# Designing a minibinder against PqqD

The target was coenzyme PQQ synthesis protein D (PqqD) from Bacteroidota.

Target sequence: MKLTQGTLDKLSDILGQSDYIVRYERGNFQSGWCLLESKKVVVLNKYLDLEGKINTLLDLIPQVSIDIDKLTHESQLLYDDIIKKANLIDPA

Starting binder: DEEEDIEEIAIRILIYILELVNRFRRSKGEKTEDIVKRIVEIFKKILRAAGLDITIGFKIAAQ

The predicted pose of the binder on its target:
């Protein structure tokens, strides 16, 4: 996956299409994310570089509820690829 | 009381948890993963008692 602003936008679109709001907050954490499920707010480190933001979104997308029916066709293809790769990395 | 105040408080708590988790992960070691999971579960129970459902994700890296 290429580490571009376009890639970040596409990943953010997956979350946005399920009504998640991504908040970038200051904090002393390099990796990780948190989700306030009742408010659909995802929190990332404000000072992550482009690669860090992309990698964090790649990590969190398989772990949150995504409404596949609301995804655009492009987002569905990207989401499926993300899930497939996540299953290969995290086997049962 | 106020939904916005509760959301901001929850976000501050989540940031604190993330900072704590990252500090323990920097110490490195397989036992760190167990400690991190226990801390996360404790906070999830506390916040759930306050009506806040949270999920905290991070890759607990192999060494």
């Amino acid at each position: 996956m290429k580490l571009t602003q376009g890639t970040l936008d596409k990943l953010s679109d997956i979350l946005g299409q399920s009504d998640y709001i991504v908040r970038y907050e200051r904090g002393n954490f390099q990796s990780g994310w948190c989700l306030l499920e009742s408010k659909k707010v995802v929190v990332l480190n404000k000072y992550l570089d482009l690669e860090g933001k992309i990698n964090t979104l790649l990590d969190l997308i398989p772990q949150v509820s995504i409404d596949i029916d609301k995804l655009t066709h492009e987002s569905q293809l990207l989401y499926d690829d993300i899930i497939k790769k996540a299953n290969l990395i995290d086997p049962a | 009381d106020e939904e916005e105040d509760i959301e901001e408080i929850a976000i501050r708590i989540l940031i604190y948890i993330l900072e704590l988790v990252n500090r323990f992960r920097r110490s490195k070691g397989e036992k760190t993963e167990d400690i991190v999971k226990r801390i996360v579960e404790i906070f999830k129970k506390i916040l759930r008692a306050a009506g806040l459902d949270i999920t905290i994700g991070f890759k607990i890296a192999a060494q």

All structures and binding effects described here were predicted by computation, not measured in experiments.

## The first helix and the strand

The complex with the binder bearing E7I and I54F was predicted to be tighter than the starting one. In the first helix, I7 kept the glutamate's contact with target K39 and also reached target I21. On the strand, I54 had only grazed the target, whereas F54 lay against its C34 and L36. Both mutations plausibly buried more nonpolar surface, but they came together and the pose shifted, so neither could take the credit. This variant became the reference.

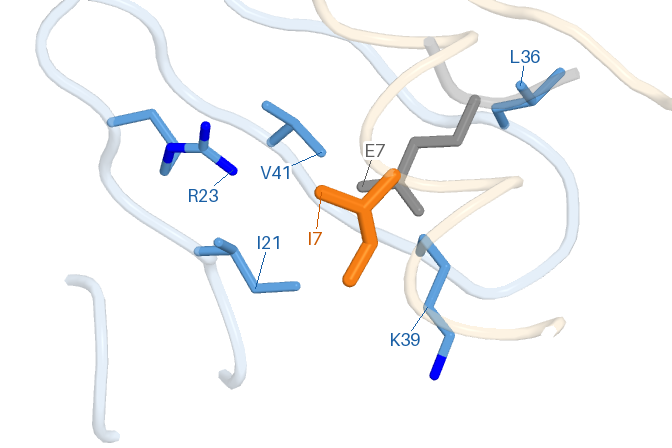
E7I near target I21, R23, L36, K39 and V41, with the old side chain gray, the new one orange and target residues blue. Dashes in these pictures mark polar contacts in a single prediction; the text follows the consensus of the predictions, so the two can differ.

Adding I9L, N22H and F24I improved predicted engagement, and all were carried forward. L9 touched target L36 as isoleucine had. H22 gave up the asparagine's hydrogen bonds to target N28 but rested against N28 and F29, while position 24 made no steady contact either way. Binder K59 traded its salt bridge with target D59 for a backbone hydrogen bond to target S31. These exchanges did not clearly explain the gain.

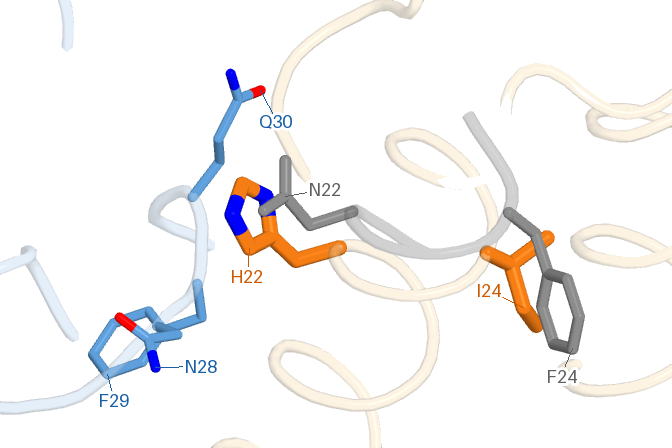
N22H and F24I, with target N28, F29 and Q30.

For I13F, G51Y and F54L, the prediction was much weaker binding. No reliable pose emerged, leaving no new contacts to read. The variant removed the aromatic ring from target C34 and L36 and put bulky rings at helix position 13 and loop position 51, which had only brushed target L36 and E37. Lost packing, crowding or a strained loop could each have contributed.

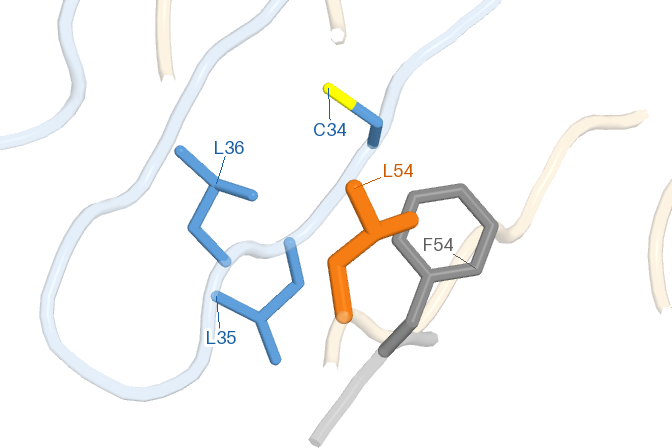
F54L beside target C34, L35 and L36.

The binder with E19R, V36I and T55R roughly matched the reference in predicted binding and was not kept. R19 touched target F29 as the glutamate had, and position 36, in the second helix, stayed off the interface. On the strand, R55 lost the threonine's contact with target W33 but still touched L35 and kept the backbone hydrogen bond to it.

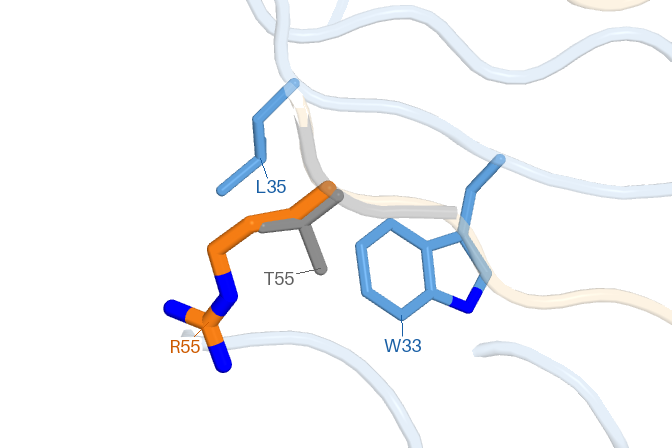
T55R beside target W33 and L35.

## Around the target's F29 loop and C34 strand

With L14D and L18I, the binder was expected to hold the target far less well, and no dependable pose was found. In the reference, L14 sat against target G32, W33, C34 and V43, and L18 against F29, S31 and G32. Burying a carboxylate on that largely nonpolar surface would be costly, making D14 the likelier culprit, though the branched I18 was not tested alone.

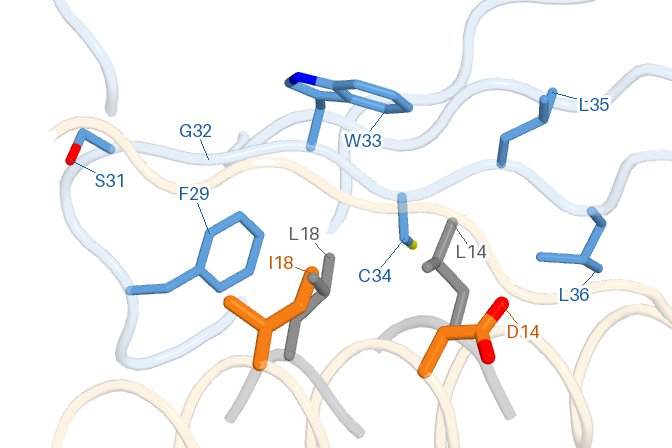
L14D and L18I, with target F29 and the stretch from S31 to L36.

The complex with E19S was likely about as tight as the reference, which stayed in place. Serine only skimmed target N28 and F29, where glutamate had leaned on F29, and binder K59 lost its backbone bond to target S31. With arginine also tolerated, position 19 seemed to contribute little.

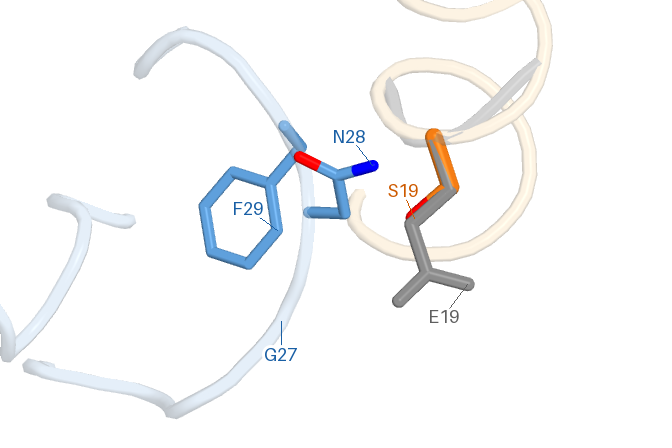
E19S near target G27, N28 and F29.

Combining I15T, L18F and R25Y sharply reduced predicted engagement. I15 had covered target E25, F29 and V43, but the smaller, polar threonine scarcely reached the G27–F29 loop. F18 kept target F29 and gained N28 while leaving S31 and G32, and binder position 25 had no steady partner before or after. The pose shifted, and the start of the helix lost contacts with target I21, L36 and K39. Poorer packing at 15 and 18 may have unseated the helix.

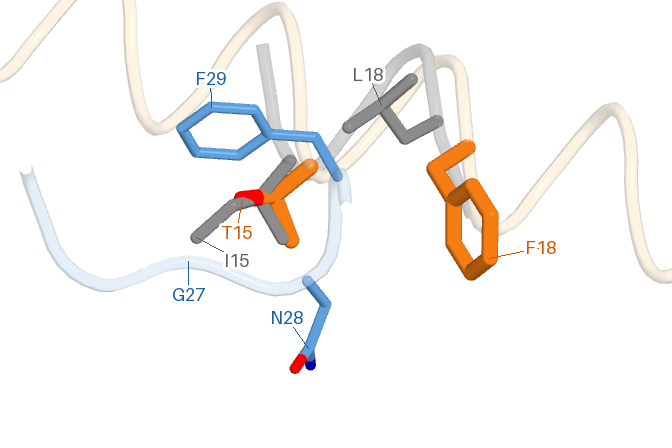
L18F and I15T near target G27, N28 and F29, with the old binder laid onto the new pose.

## The strand and its flanking loops

G57S was predicted to weaken binding. Serine preserved the glycine's backbone hydrogen bond to target W33 and added a side-chain contact with it. However, the pose shifted, and although the helix gained contacts with target G27, N28 and L36, its early residues lost ones with I21 and K39. I inferred that even a small side chain here changed how the binder could sit.

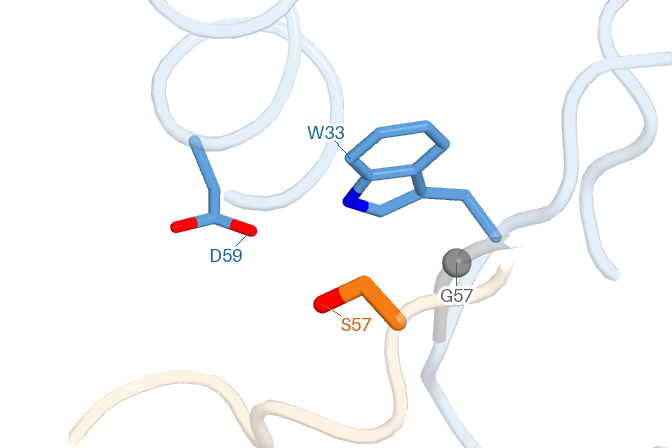
G57S with target W33 and D59, the old binder laid onto the new pose.

The binder with D53S and I60Q outbound the reference in the prediction and replaced it. S53 retained the backbone hydrogen bonds to target E37 and added one from its hydroxyl. Q60 bonded through its backbone to target D59, which isoleucine had hardly touched. Removing a negative charge beside E37 made chemical sense, but the two mutations were not separated.

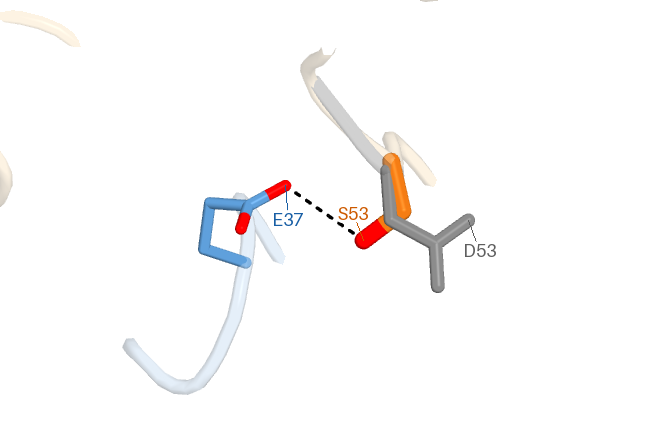
D53S beside target E37.

## The helix face over the target's sheet

With I11V, the binder was expected to hold about as well as the reference, so the mutation was not retained. Valine kept the isoleucine's contacts with target R23 and V43 and also touched E25. Either branched side chain apparently fitted.

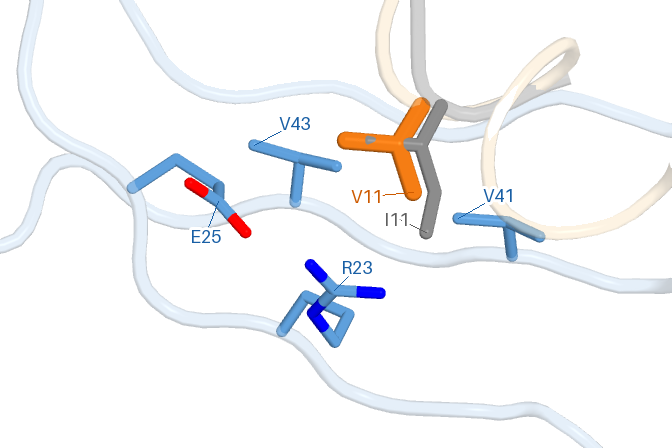
I11V among target R23, E25, V41 and V43.

The complex carrying L9M, L14A and Q60M was predicted to be far looser. M9 lost the leucine's contact with target L36, and M60 lost the backbone bond to target D59. A14 reached only target C34, giving up G32, W33 and V43. Binder L18 picked up target W33 and C34, but the start of the helix lost contacts with I21 and K39. Together with the L14D variant, this suggested a need for nonpolar bulk at 14, though neither isolated that position.

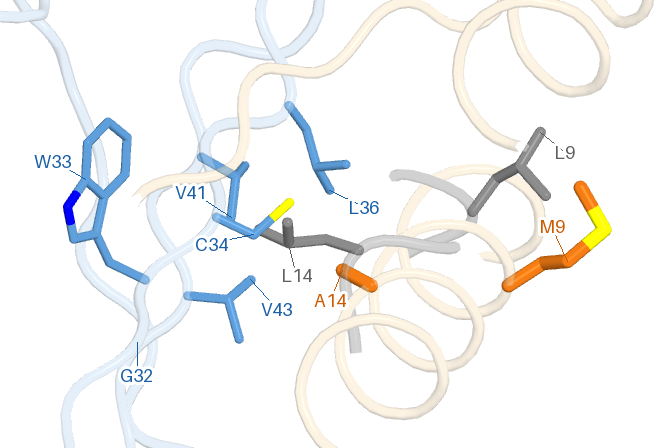
L14A and L9M, with target G32, W33, C34, L36, V41 and V43.

I11V, I15L and I56P together improved predicted engagement and gave the next reference. V11 touched target R23 and E25, and L15 touched E25 and F29, both losing V43 in this model. On the strand, P56 only grazed target W33 and C34, where isoleucine had rested on C34. Binder I6 gained target L36, while S53 lost its side-chain bond to target E37. Since I11V alone had been neutral, the other mutations or the combination probably mattered, but the contacts did not show how.

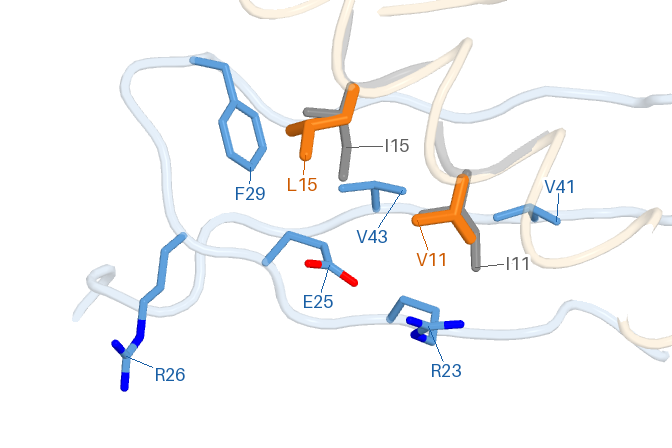
I11V and I15L, with target R23, E25, R26, F29, V41 and V43.

## The N-terminal end and the strand pairing

For D5A, L52Y and T55R, the prediction was a large loss of binding, with no trustworthy pose. In the reference, D5 had no steady partner, L52 lay against target E37, and T55 paired its backbone with target L35. The larger side chains at 52 and 55 might have disturbed that pairing, but this variant could not assign blame.

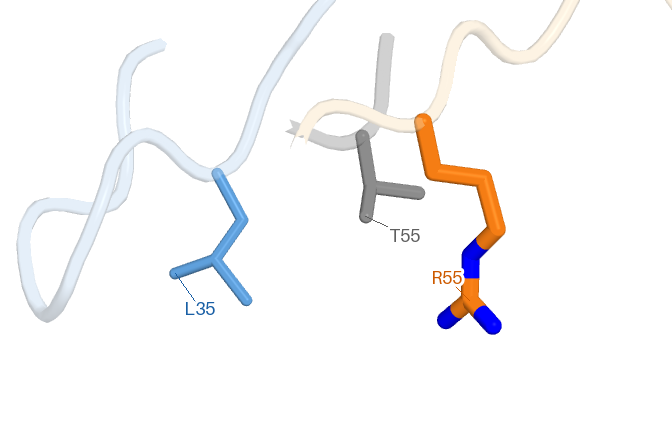
T55R near target L35, with the variant laid onto the earlier design's pose.

The binder with D1S was predicted to outbind the reference and took its place. Neither side chain steadily touched the target, so contacts offered no explanation. Removing a charge from the very acidic N-terminus might have helped indirectly.

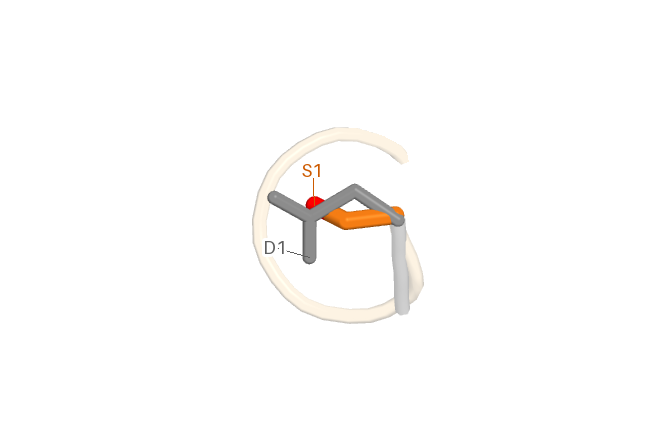
D1S, with no target residue close enough to be drawn.

With T55R alone, the binder was expected to hold far less well than the reference. Arginine kept the backbone bond to target L35, touched E37 and hydrogen-bonded to the backbone of Q63. Meanwhile, binder E3 and I6 lost their packing against target K39, and I6 also left L36. The new contacts may have come at the expense of the helix's seating. T55R had been tolerated alongside E19R and V36I in an earlier reference, so its cost apparently depended on context, perhaps on the neighbouring P56.

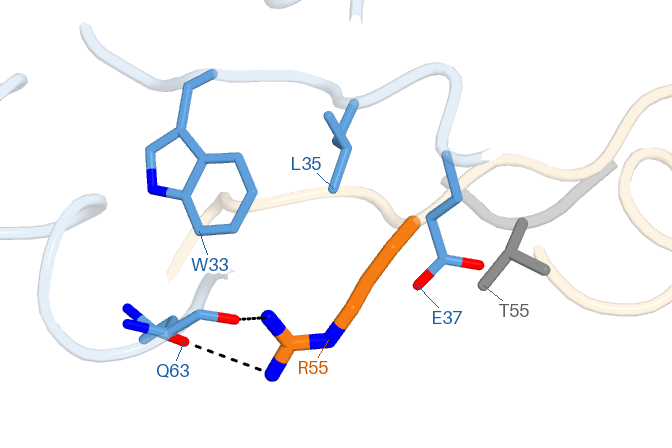
T55R with target W33, L35, E37 and Q63.

The complex bearing I6L, G29P and T55R was likely much looser than the reference. L6 lost the isoleucine's contacts with target L36 and K39, and binder position 29, in a loop, stayed off the interface. R55 added a salt bridge with target E37 and again reached Q63, but binder E3, I7 and L9 lost packing contacts. Since T55R alone had caused a large predicted loss, the other mutations could not be judged.

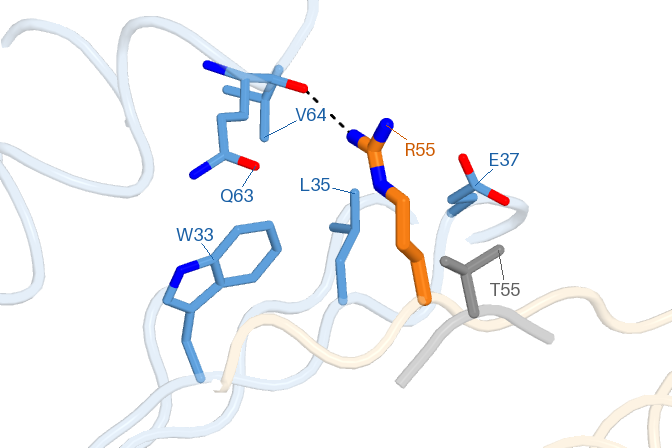
T55R with target W33, L35, E37, Q63 and V64, the old binder laid onto the new pose.

Pairing I17V with T55R greatly reduced predicted engagement. Helix position 17 made no steady contact with either side chain. R55 again reached target E37 and Q63, the pose shifted, and binder E3 and I6 lost their packing. The resemblance to T55R alone pointed to the arginine, whose salt bridge did not appear to compensate.

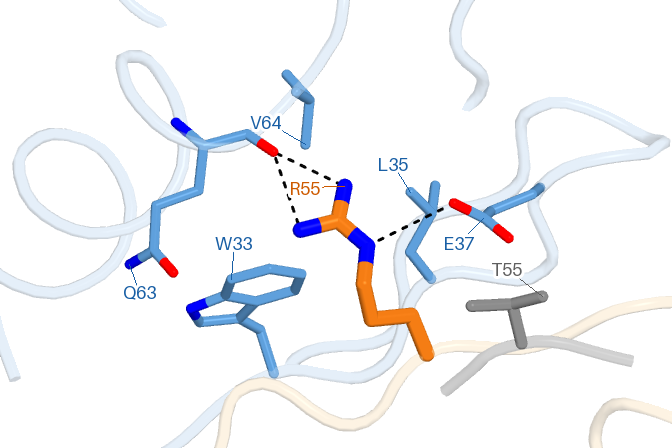
T55R among target W33, L35, E37, Q63 and V64.

## What the target wants from a binder

The best design was the D1S variant, which also carried E7I, I9L, I11V, I15L, N22H, F24I, D53S, I54F, I56P and I60Q. It had a confidently modelled interface and was predicted to bind far better than the start.

Final binder: SEEEDIIELAVRILLYILELVHRIRRSKGEKTEDIVKRIVEIFKKILRAAGLSFTPGFKQAAQ

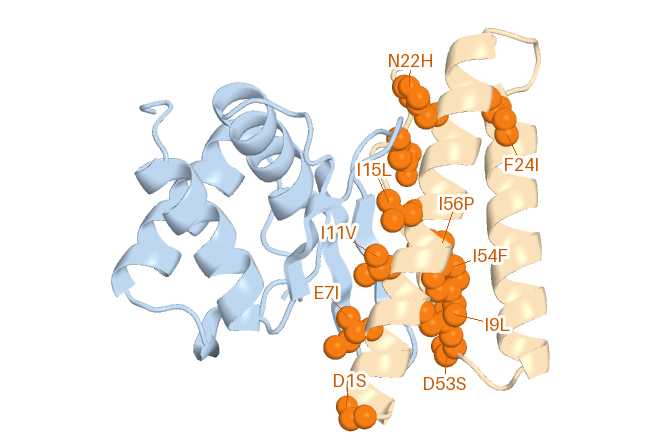
The final complex, with the target pale blue, the binder pale orange and side chains that differ from the start as orange spheres.

The predictions favored a helix with a largely aliphatic face. Binder I6, I7, L9 and A10 covered target I21, L36 and K39, and contacts in this region were lost in every weaker variant that had a readable pose. Binder L14 lay on target W33, C34 and V43, with L15 and L18 against F29. Position 11 accepted valine or isoleucine, while 19 tolerated either charge or serine. At the edges, binder E3, E8 and K59 formed salt bridges with target K39, R23 and D59, respectively, and binder H22 met target N28 and F29.

They also favored backbone pairing of binder 53, 55 and 57 with target E37, L35 and W33. The preferred design had serine at 53, an aromatic ring at 54 against target C34 and L36, threonine at 55 and glycine at 57.

The clearest things to avoid, on these predictions, were serine at 57 and, in the later designs, arginine at 55, both of which added local contacts yet weakened modelled binding. Evidence from combined mutations also argued against a small or charged residue at 14, a polar one at 15, replacing L18 or F54, and bulky rings at 13, 51 or 52.